Nanobody mutations against ADP/GDP-polyphosphate phosphotransferase

The target is ADP/GDP-polyphosphate phosphotransferase from Saprospirales.

Target sequence: MDNKFSDKELSLLSSSRGIEYLLMSSKPNFREVADQLIYEKQLIKLQAELIKAQNWVVEQEERVIVIVEGREFAGKGHAVRAFTDHLNPRSMRVVALQKPTPKERGQWYFKRYVQQLPERGEIAFFDRSWYNRAIVEPVNGFCTPDEYNRFMNEVNHFEEMLIGDGIRLLKFYLSISRDEQKRRIEAVRKNALRRWELTPVDLAALKLWDEYTRYKKAMFQRTNGKINPWIKIKADDMRQAHLTGIRRILKALPYK

Starting nanobody, numbered sequentially: ELQLVESGGGLVQAGGSLTVSCAASGFKLNRNTMGWSRQAPGKERELVAMIKDDGSTKYADTVEGRFTISRDNAKNTLYLQMNSLKPEDTAMYYCVAVLDLYGYRGFYDTEYWGQGTQVTVSG

Here is the predicted structure of the unmutated complex.
Amino acid sequence: MDNKFSDKELSLLSSSRGIEYLLMSSKPNFREVADQLIYEKQLIKLQAELIKAQNWVVEQEERVIVIVEGREFAGKGHAVRAFTDHLNPRSMRVVALQKPTPKERGQWYFKRYVQQLPERGEIAFFDRSWYNRAIVEPVNGFCTPDEYNRFMNEVNHFEEMLIGDGIRLLKFYLSISRDEQKRRIEAVRKNALRRWELTPVDLAALKLWDEYTRYKKAMFQRTNGKINPWIKIKADDMRQAHLTGIRRILKALPYK
Amino acid sequence: ELQLVESGGGLVQAGGSLTVSCAASGFKLNRNTMGWSRQAPGKERELVAMIKDDGSTKYADTVEGRFTISRDNAKNTLYLQMNSLKPEDTAMYYCVAVLDLYGYRGFYDTEYWGQGTQVTVSG
């Protein structure tokens, strides 16, 4: 079989960026470097289109919410970074809330999320969202069954109020296989620096796969409506997930 | 070629201070997660400090408040300032980096280690 590189691939490999990658390793993988360079060219083109879409949001004084959800190790933060890397930070925000404080635990559940809703001309990217109470909270015992049931009964009405007020809501779910989650956990555990970032929730995720699946299915069944649909993205290949995610944002915004 | 070269180790009295450094070549350390690990005689390696590309830091409980990790981007050098040293801080200190060799900022990063510099705390 012929595993030779195309003329385009050879040009990329011999570029200054390609040479930089190849020199980073004593055992370079030319195919992986070529694939990465192809991805980077595709990514920057889509990110340039996202800049145009952001300008449209500013000009039209739109309010946009982009939610990124998924299992532990699905790559939510990486996806948000890919979406926002070249955007003007004055006209967007990244919302990545920590676990609620005791004070926040005593408040209306949606209050801390409502405080983060976009202003006119702003895109708010949520790395996780109010959907924590749909999956991670009930699976790990961070909310009561009554709190879970109340959330599940109310979330569609909450989103309908936002959408009815003119907010554009995009809900992404990054879907990874159990095998890929296992591979990602194992890779992180082998890395001395990365394993320092692991939380008890992260460590329990693989063992609780079936419980997470049950709540995920209930969330889709009850919250994937006509006006507030989920956009499911296969994320075993993170590079393809990033490209697909951007394309779906661009499709949803009439910026041209 | 990628290299991590530690220096600045030595003998110091208990209660004293010492700074170890790690010169990086072949990559920009401010684009990567960097850390310091140590290994005392007869013990396993333990991480003592970490600095992420965004500048956020984390410390082991045994050194928090006494050690400070920092970097100098112009010199491409990582530092560990060690104050109030104790005999139990005696160890070989290693610089460690997590590199995204393929520009893919994901879970499959490669980890690189230096050769280490010895710190001995007497008294």

All structures and binding changes here are computed predictions, with no measurement to confirm them.

Step 1 makes two nanobody mutations, G35E in CDR1 and D53G in CDR2. G35 grazes target L193, and D53 forms a salt bridge with target R81. The result is expected to be a much weaker binder, so the start remains the running best. No reliable placement on the target emerges. Crowding near L193 or removal of the salt bridge could be responsible.

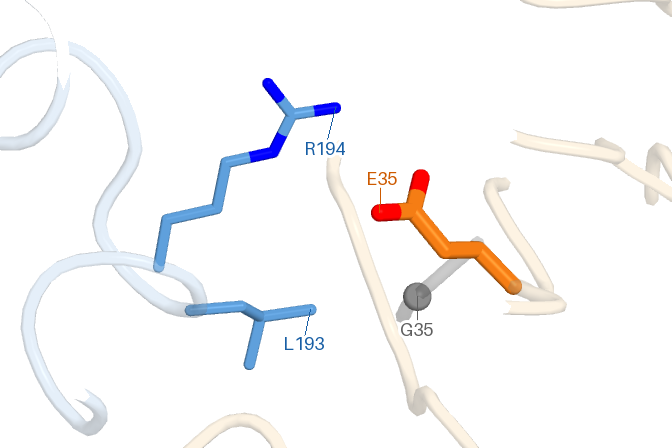
G35E near target L193 and R194, with the old residue gray, the new one orange and target residues blue. Throughout, dashed lines are the polar contacts of just the one model drawn; the text goes by what most predictions agree on, which may be fewer bonds.

Step 2 is V98D in CDR3, where valine rests against target L193 and R194. This design is expected to be a stronger binder and becomes the running best. Aspartate keeps both contacts and adds a salt bridge with R194, so the gain probably comes from pairing that arginine with an opposite charge.

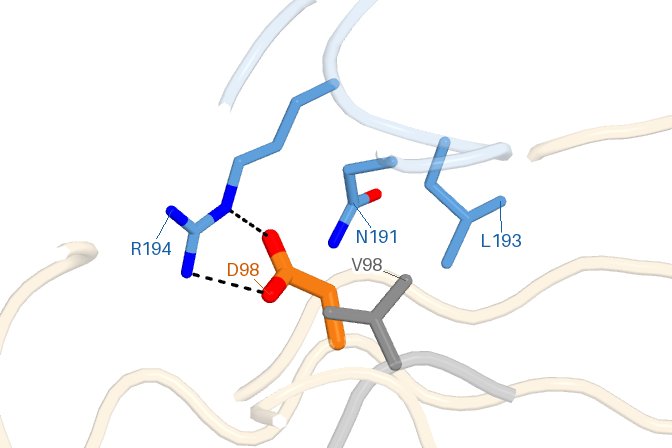
V98D with target N191, L193 and R194.

Step 3 combines D53E with V96F and D98Y in CDR3. Binder D53 pairs with target R81, V96 contacts target L193, and D98 pairs with target R194. A much weaker binder is expected, and all three are dropped. The model cannot place this variant reliably. Two aromatic rings may overcrowd the L193 patch, and tyrosine lacks the charge that suits R194.

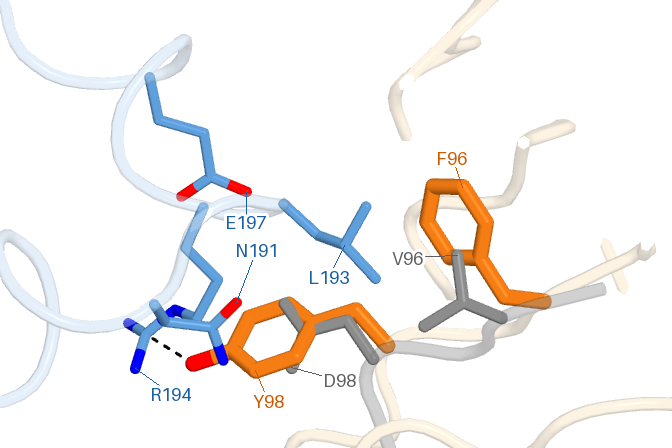
D98Y and V96F with target N191, L193, R194 and E197.

Step 4 introduces N32H in CDR1 and Y59L in CDR2. N32 has no consistent target contact, while Y59 only brushes target W196. Expected to be a stronger binder, this variant carries both mutations forward. H32 still has no steady partner and L59 remains marginal to W196, so the contacts do not explain the gain.

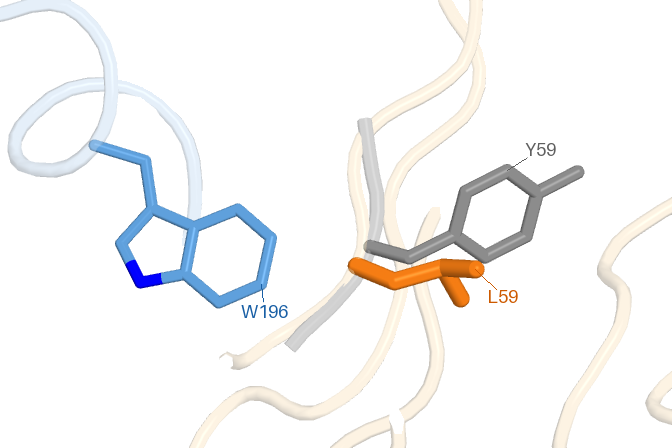
Y59L beside target W196.

Step 5 tries L99F at a CDR3 position with no stable target contact. The variant is expected to be a weaker binder, so L99 stays. The phenylalanine reaches target M24, and binder R31 gains a salt bridge with target D85. These additions leave the loss unexplained, although a bulky ring might strain the loop.

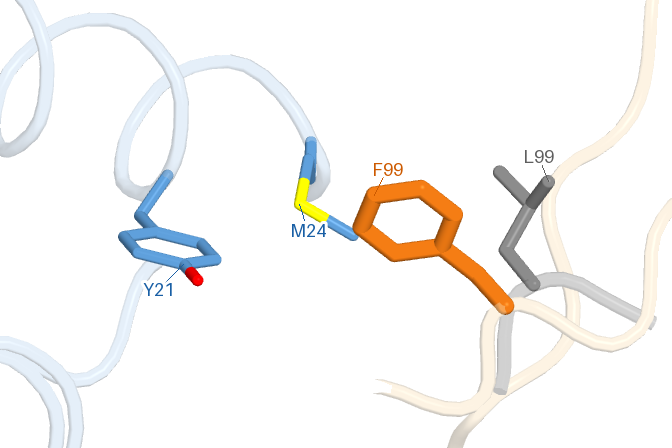
L99F with target Y21 and M24.

Step 6 is Y108V in CDR3. The tyrosine hydrogen-bonds to target E180 and lies against R183, R184 and A187. A weaker binder is expected, and Y108 is retained. Valine contacts target M24 instead, while binder Y104 loses its packing with target Q36 and binder F107 with target G75. The large side chain may help position the surrounding loop.

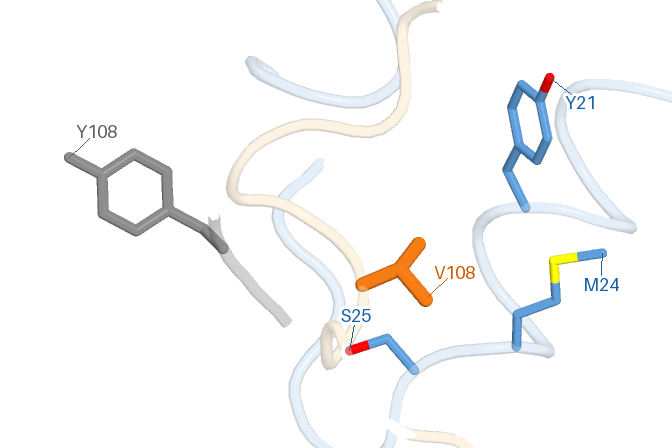
Y108V with target Y21, M24 and S25, the old binder overlaid on the new pose.

Step 7 makes K52A and K58V in CDR2. K52 forms a salt bridge with target E197, while K58 lies along target W196 and hydrogen-bonds to its backbone. The double mutant is expected to be a much weaker binder and is discarded. Neither replacement holds a target contact, and binder M50 and A60 lose target E197 and W196, respectively. Short nonpolar side chains probably cannot replace lysine's reach and charged tip, though each mutation's share is unknown.

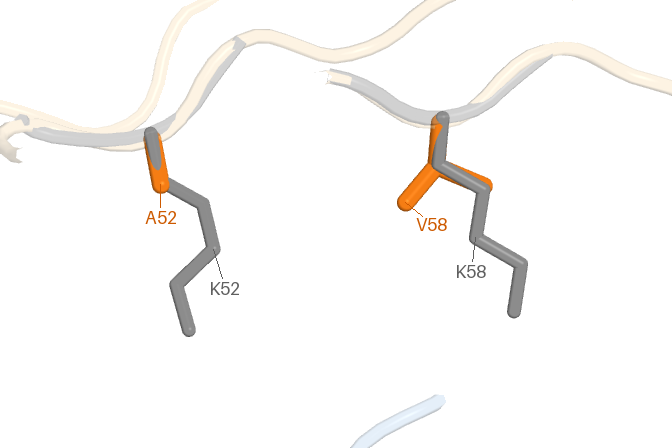
K58V and K52A, the old binder overlaid on the new pose, with no target residue near enough to draw.

Step 8 pairs K58A with F107N in CDR3. K58 engages target W196, and F107 nestles among target F73, G75, H78, R184, V188 and M238. This combination is expected to be a weaker binder, leaving the running best unchanged. A58 still touches W196 but lacks the hydrogen bond, and N107 finds no steady partner. The pose shifts, and binder G106 loses its backbone hydrogen bond to target R194. Losing either the lysine's bond or the aromatic packing could account for the decline.

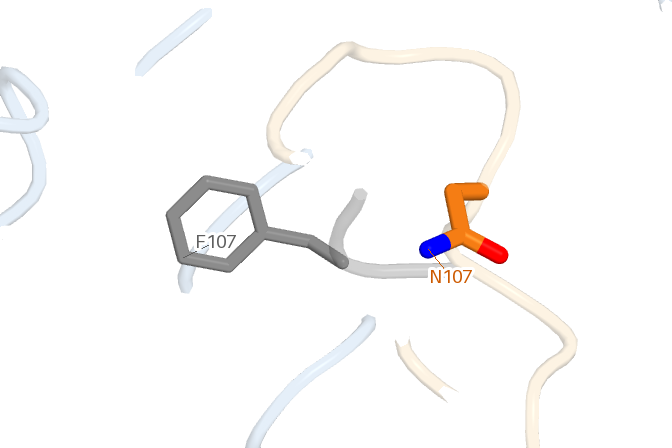
F107N, the old binder overlaid on the new pose, with no target residue near enough to draw.

Step 9 is Y104V in CDR3. The tyrosine contacts target Y21, E32 and Q36, and its backbone hydrogen-bonds to Q36. The variant is expected to be about as strong a binder as the running best and is not kept. Valine meets target Y39 and R239 instead, suggesting a roughly even trade.

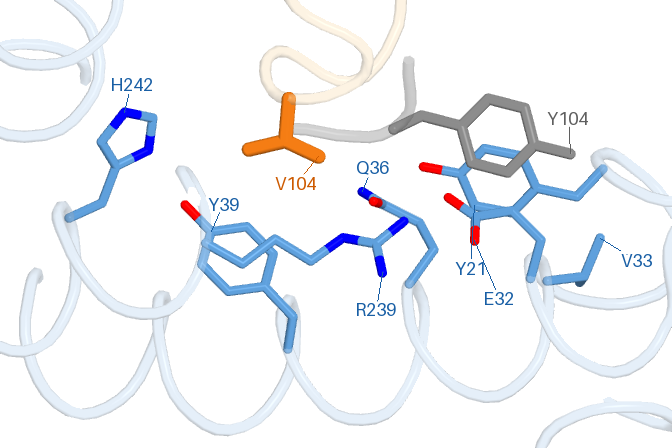
Y104V with target Y21, E32, Q36, Y39 and R239.

Step 10 changes CDR3 with L101P, Y104T and E111N. L101 touches target M24, Y104 has the contacts just described, and E111 rests on target N191 and hydrogen-bonds to the backbone of target A192. Together they are expected to give a stronger binder, and all are kept. In a shifted pose, P101 meets target R81 and N111 hydrogen-bonds to N191. T104 sits against target Y39, M238 and R239, hydrogen-bonding to Q36 and, through its backbone, to R239. Binder R31 gains a salt bridge with target D85. Threonine offers a hydroxyl that valine lacks and proline may stiffen the loop, but no single mutation can be credited.

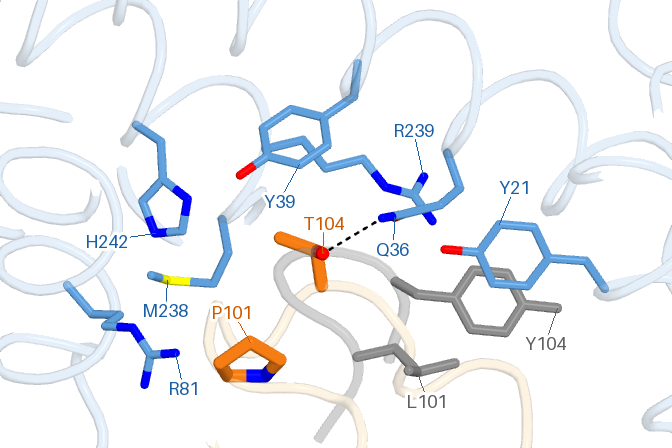
Y104T and L101P with target Q36, Y39, R81, M238 and R239.

Step 11 combines R31G in CDR1 with G103D and T110I in CDR3. R31 bonds with target R81 and D85, G103 skims target H78 and M238, and T110 hydrogen-bonds to target N191. The expectation is a much weaker binder, so none is retained. G31 and I110 have no steady contacts, and D103 makes only glancing ones. The pose moves, breaking the salt bridge between binder D100 and target R194 and separating binder Y102 from target L43 and Q47. The loss of several polar anchors is a plausible cause.

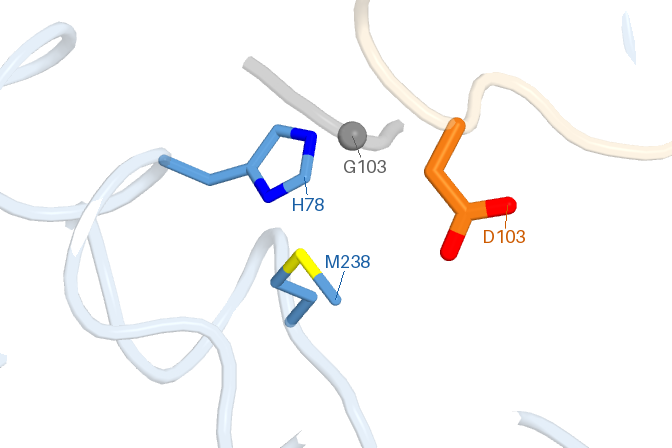
G103D with target H78 and M238.

Step 12, N111F, replaces the CDR3 asparagine that hydrogen-bonds to target N191. This mutant is expected to be a much weaker binder, and N111 stays. The ring contacts target N191 and L193 but cannot make that bond. Binder T110 also loses its bond to N191, and framework W113 loses target A192. A polar side chain seems to suit this spot better than hydrophobic bulk.

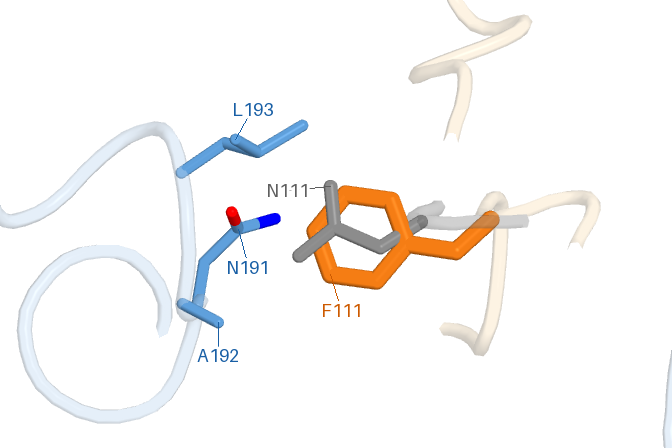
N111F with target N191, A192 and L193.

Step 13 makes the reversion L59Y along with V96F and R105M in CDR3. L59 grazes target W196 and V96 contacts target L193. R105 lies against target Y21 and Q36, hydrogen-bonding to Y21 near the like-charged target R17. The set is expected to yield a much weaker binder and is dropped. Y59 and F96 keep the same partners, while M105 retains the packing without the hydrogen bond. Binder T33 and M50 lose L193, hinting that F96 crowds them out. That fits step 3, although V96F is never tested alone.

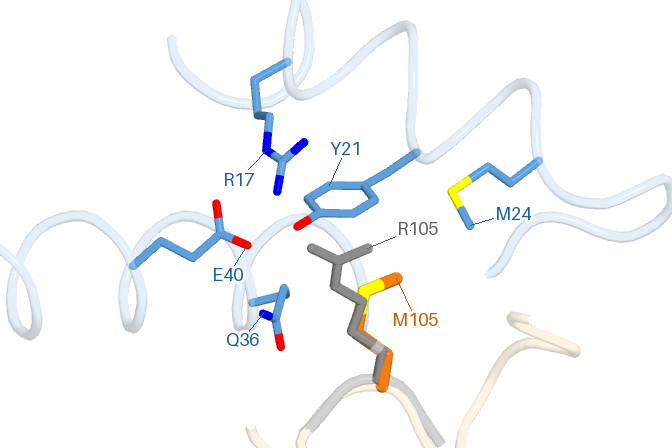
R105M with target R17, Y21 and Q36.

Step 14 makes T33I in CDR1 and Y102R in CDR3. T33 touches target L193, while Y102 fits against target L43, R81, A82 and D85 and hydrogen-bonds to Q47 and D85. A much weaker binder is expected, so neither is kept. I33 still contacts L193. R102 forms a salt bridge with D85 but sits near the positive R81, and binder R31 loses its bonds to both. The new bridge may merely replace an existing one while sacrificing the tyrosine's fit, though T33I could also contribute.

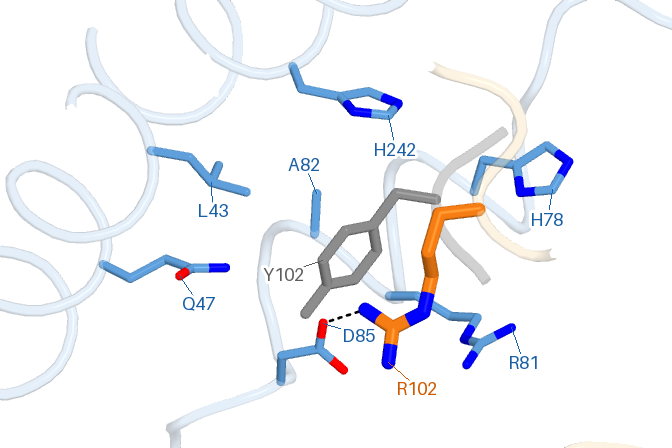
Y102R with target L43, Q47, H78, R81 and D85.

The overall best comes from step 10 and carries N32H, Y59L, V98D, L101P, Y104T and E111N. It is expected to be a much stronger binder than the start, and its interface is predicted with confidence.

Final sequence: ELQLVESGGGLVQAGGSLTVSCAASGFKLNRHTMGWSRQAPGKERELVAMIKDDGSTKLADTVEGRFTISRDNAKNTLYLQMNSLKPEDTAMYYCVADLDPYGTRGFYDTNYWGQGTQVTVSG

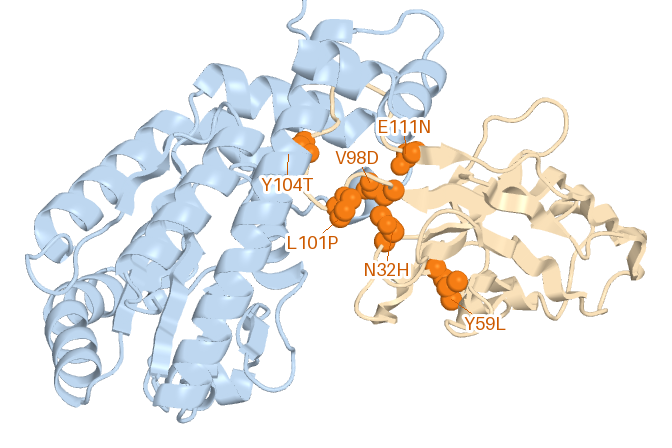
The final complex, with the target pale blue, the binder pale orange and side chains that differ from the start as orange spheres.

The predictions favor a binder that surrounds target L193 and W196 with T33, L47, M50, A60 and a compact V96, while K58 reaches the W196 backbone. They also favor complementary charges: binder D98 and D100 for target R194, K52 for target E197, D53 for target R81, and R31 for target D85. Of these charges, only D98 is tested in isolation.

In CDR3, the favored pattern has an aromatic Y102 near target Q47 and D85, large rings at 107 and 108, which end up around target V33, and small polar residues at 104 for target Q36 and at 110 and 111 for target N191. The predictions argue against bulky rings at 99 and 111, and probably at 96 and 98, against shortening both CDR2 lysines, and against adding a contact at the expense of neighboring hydrogen bonds and salt bridges.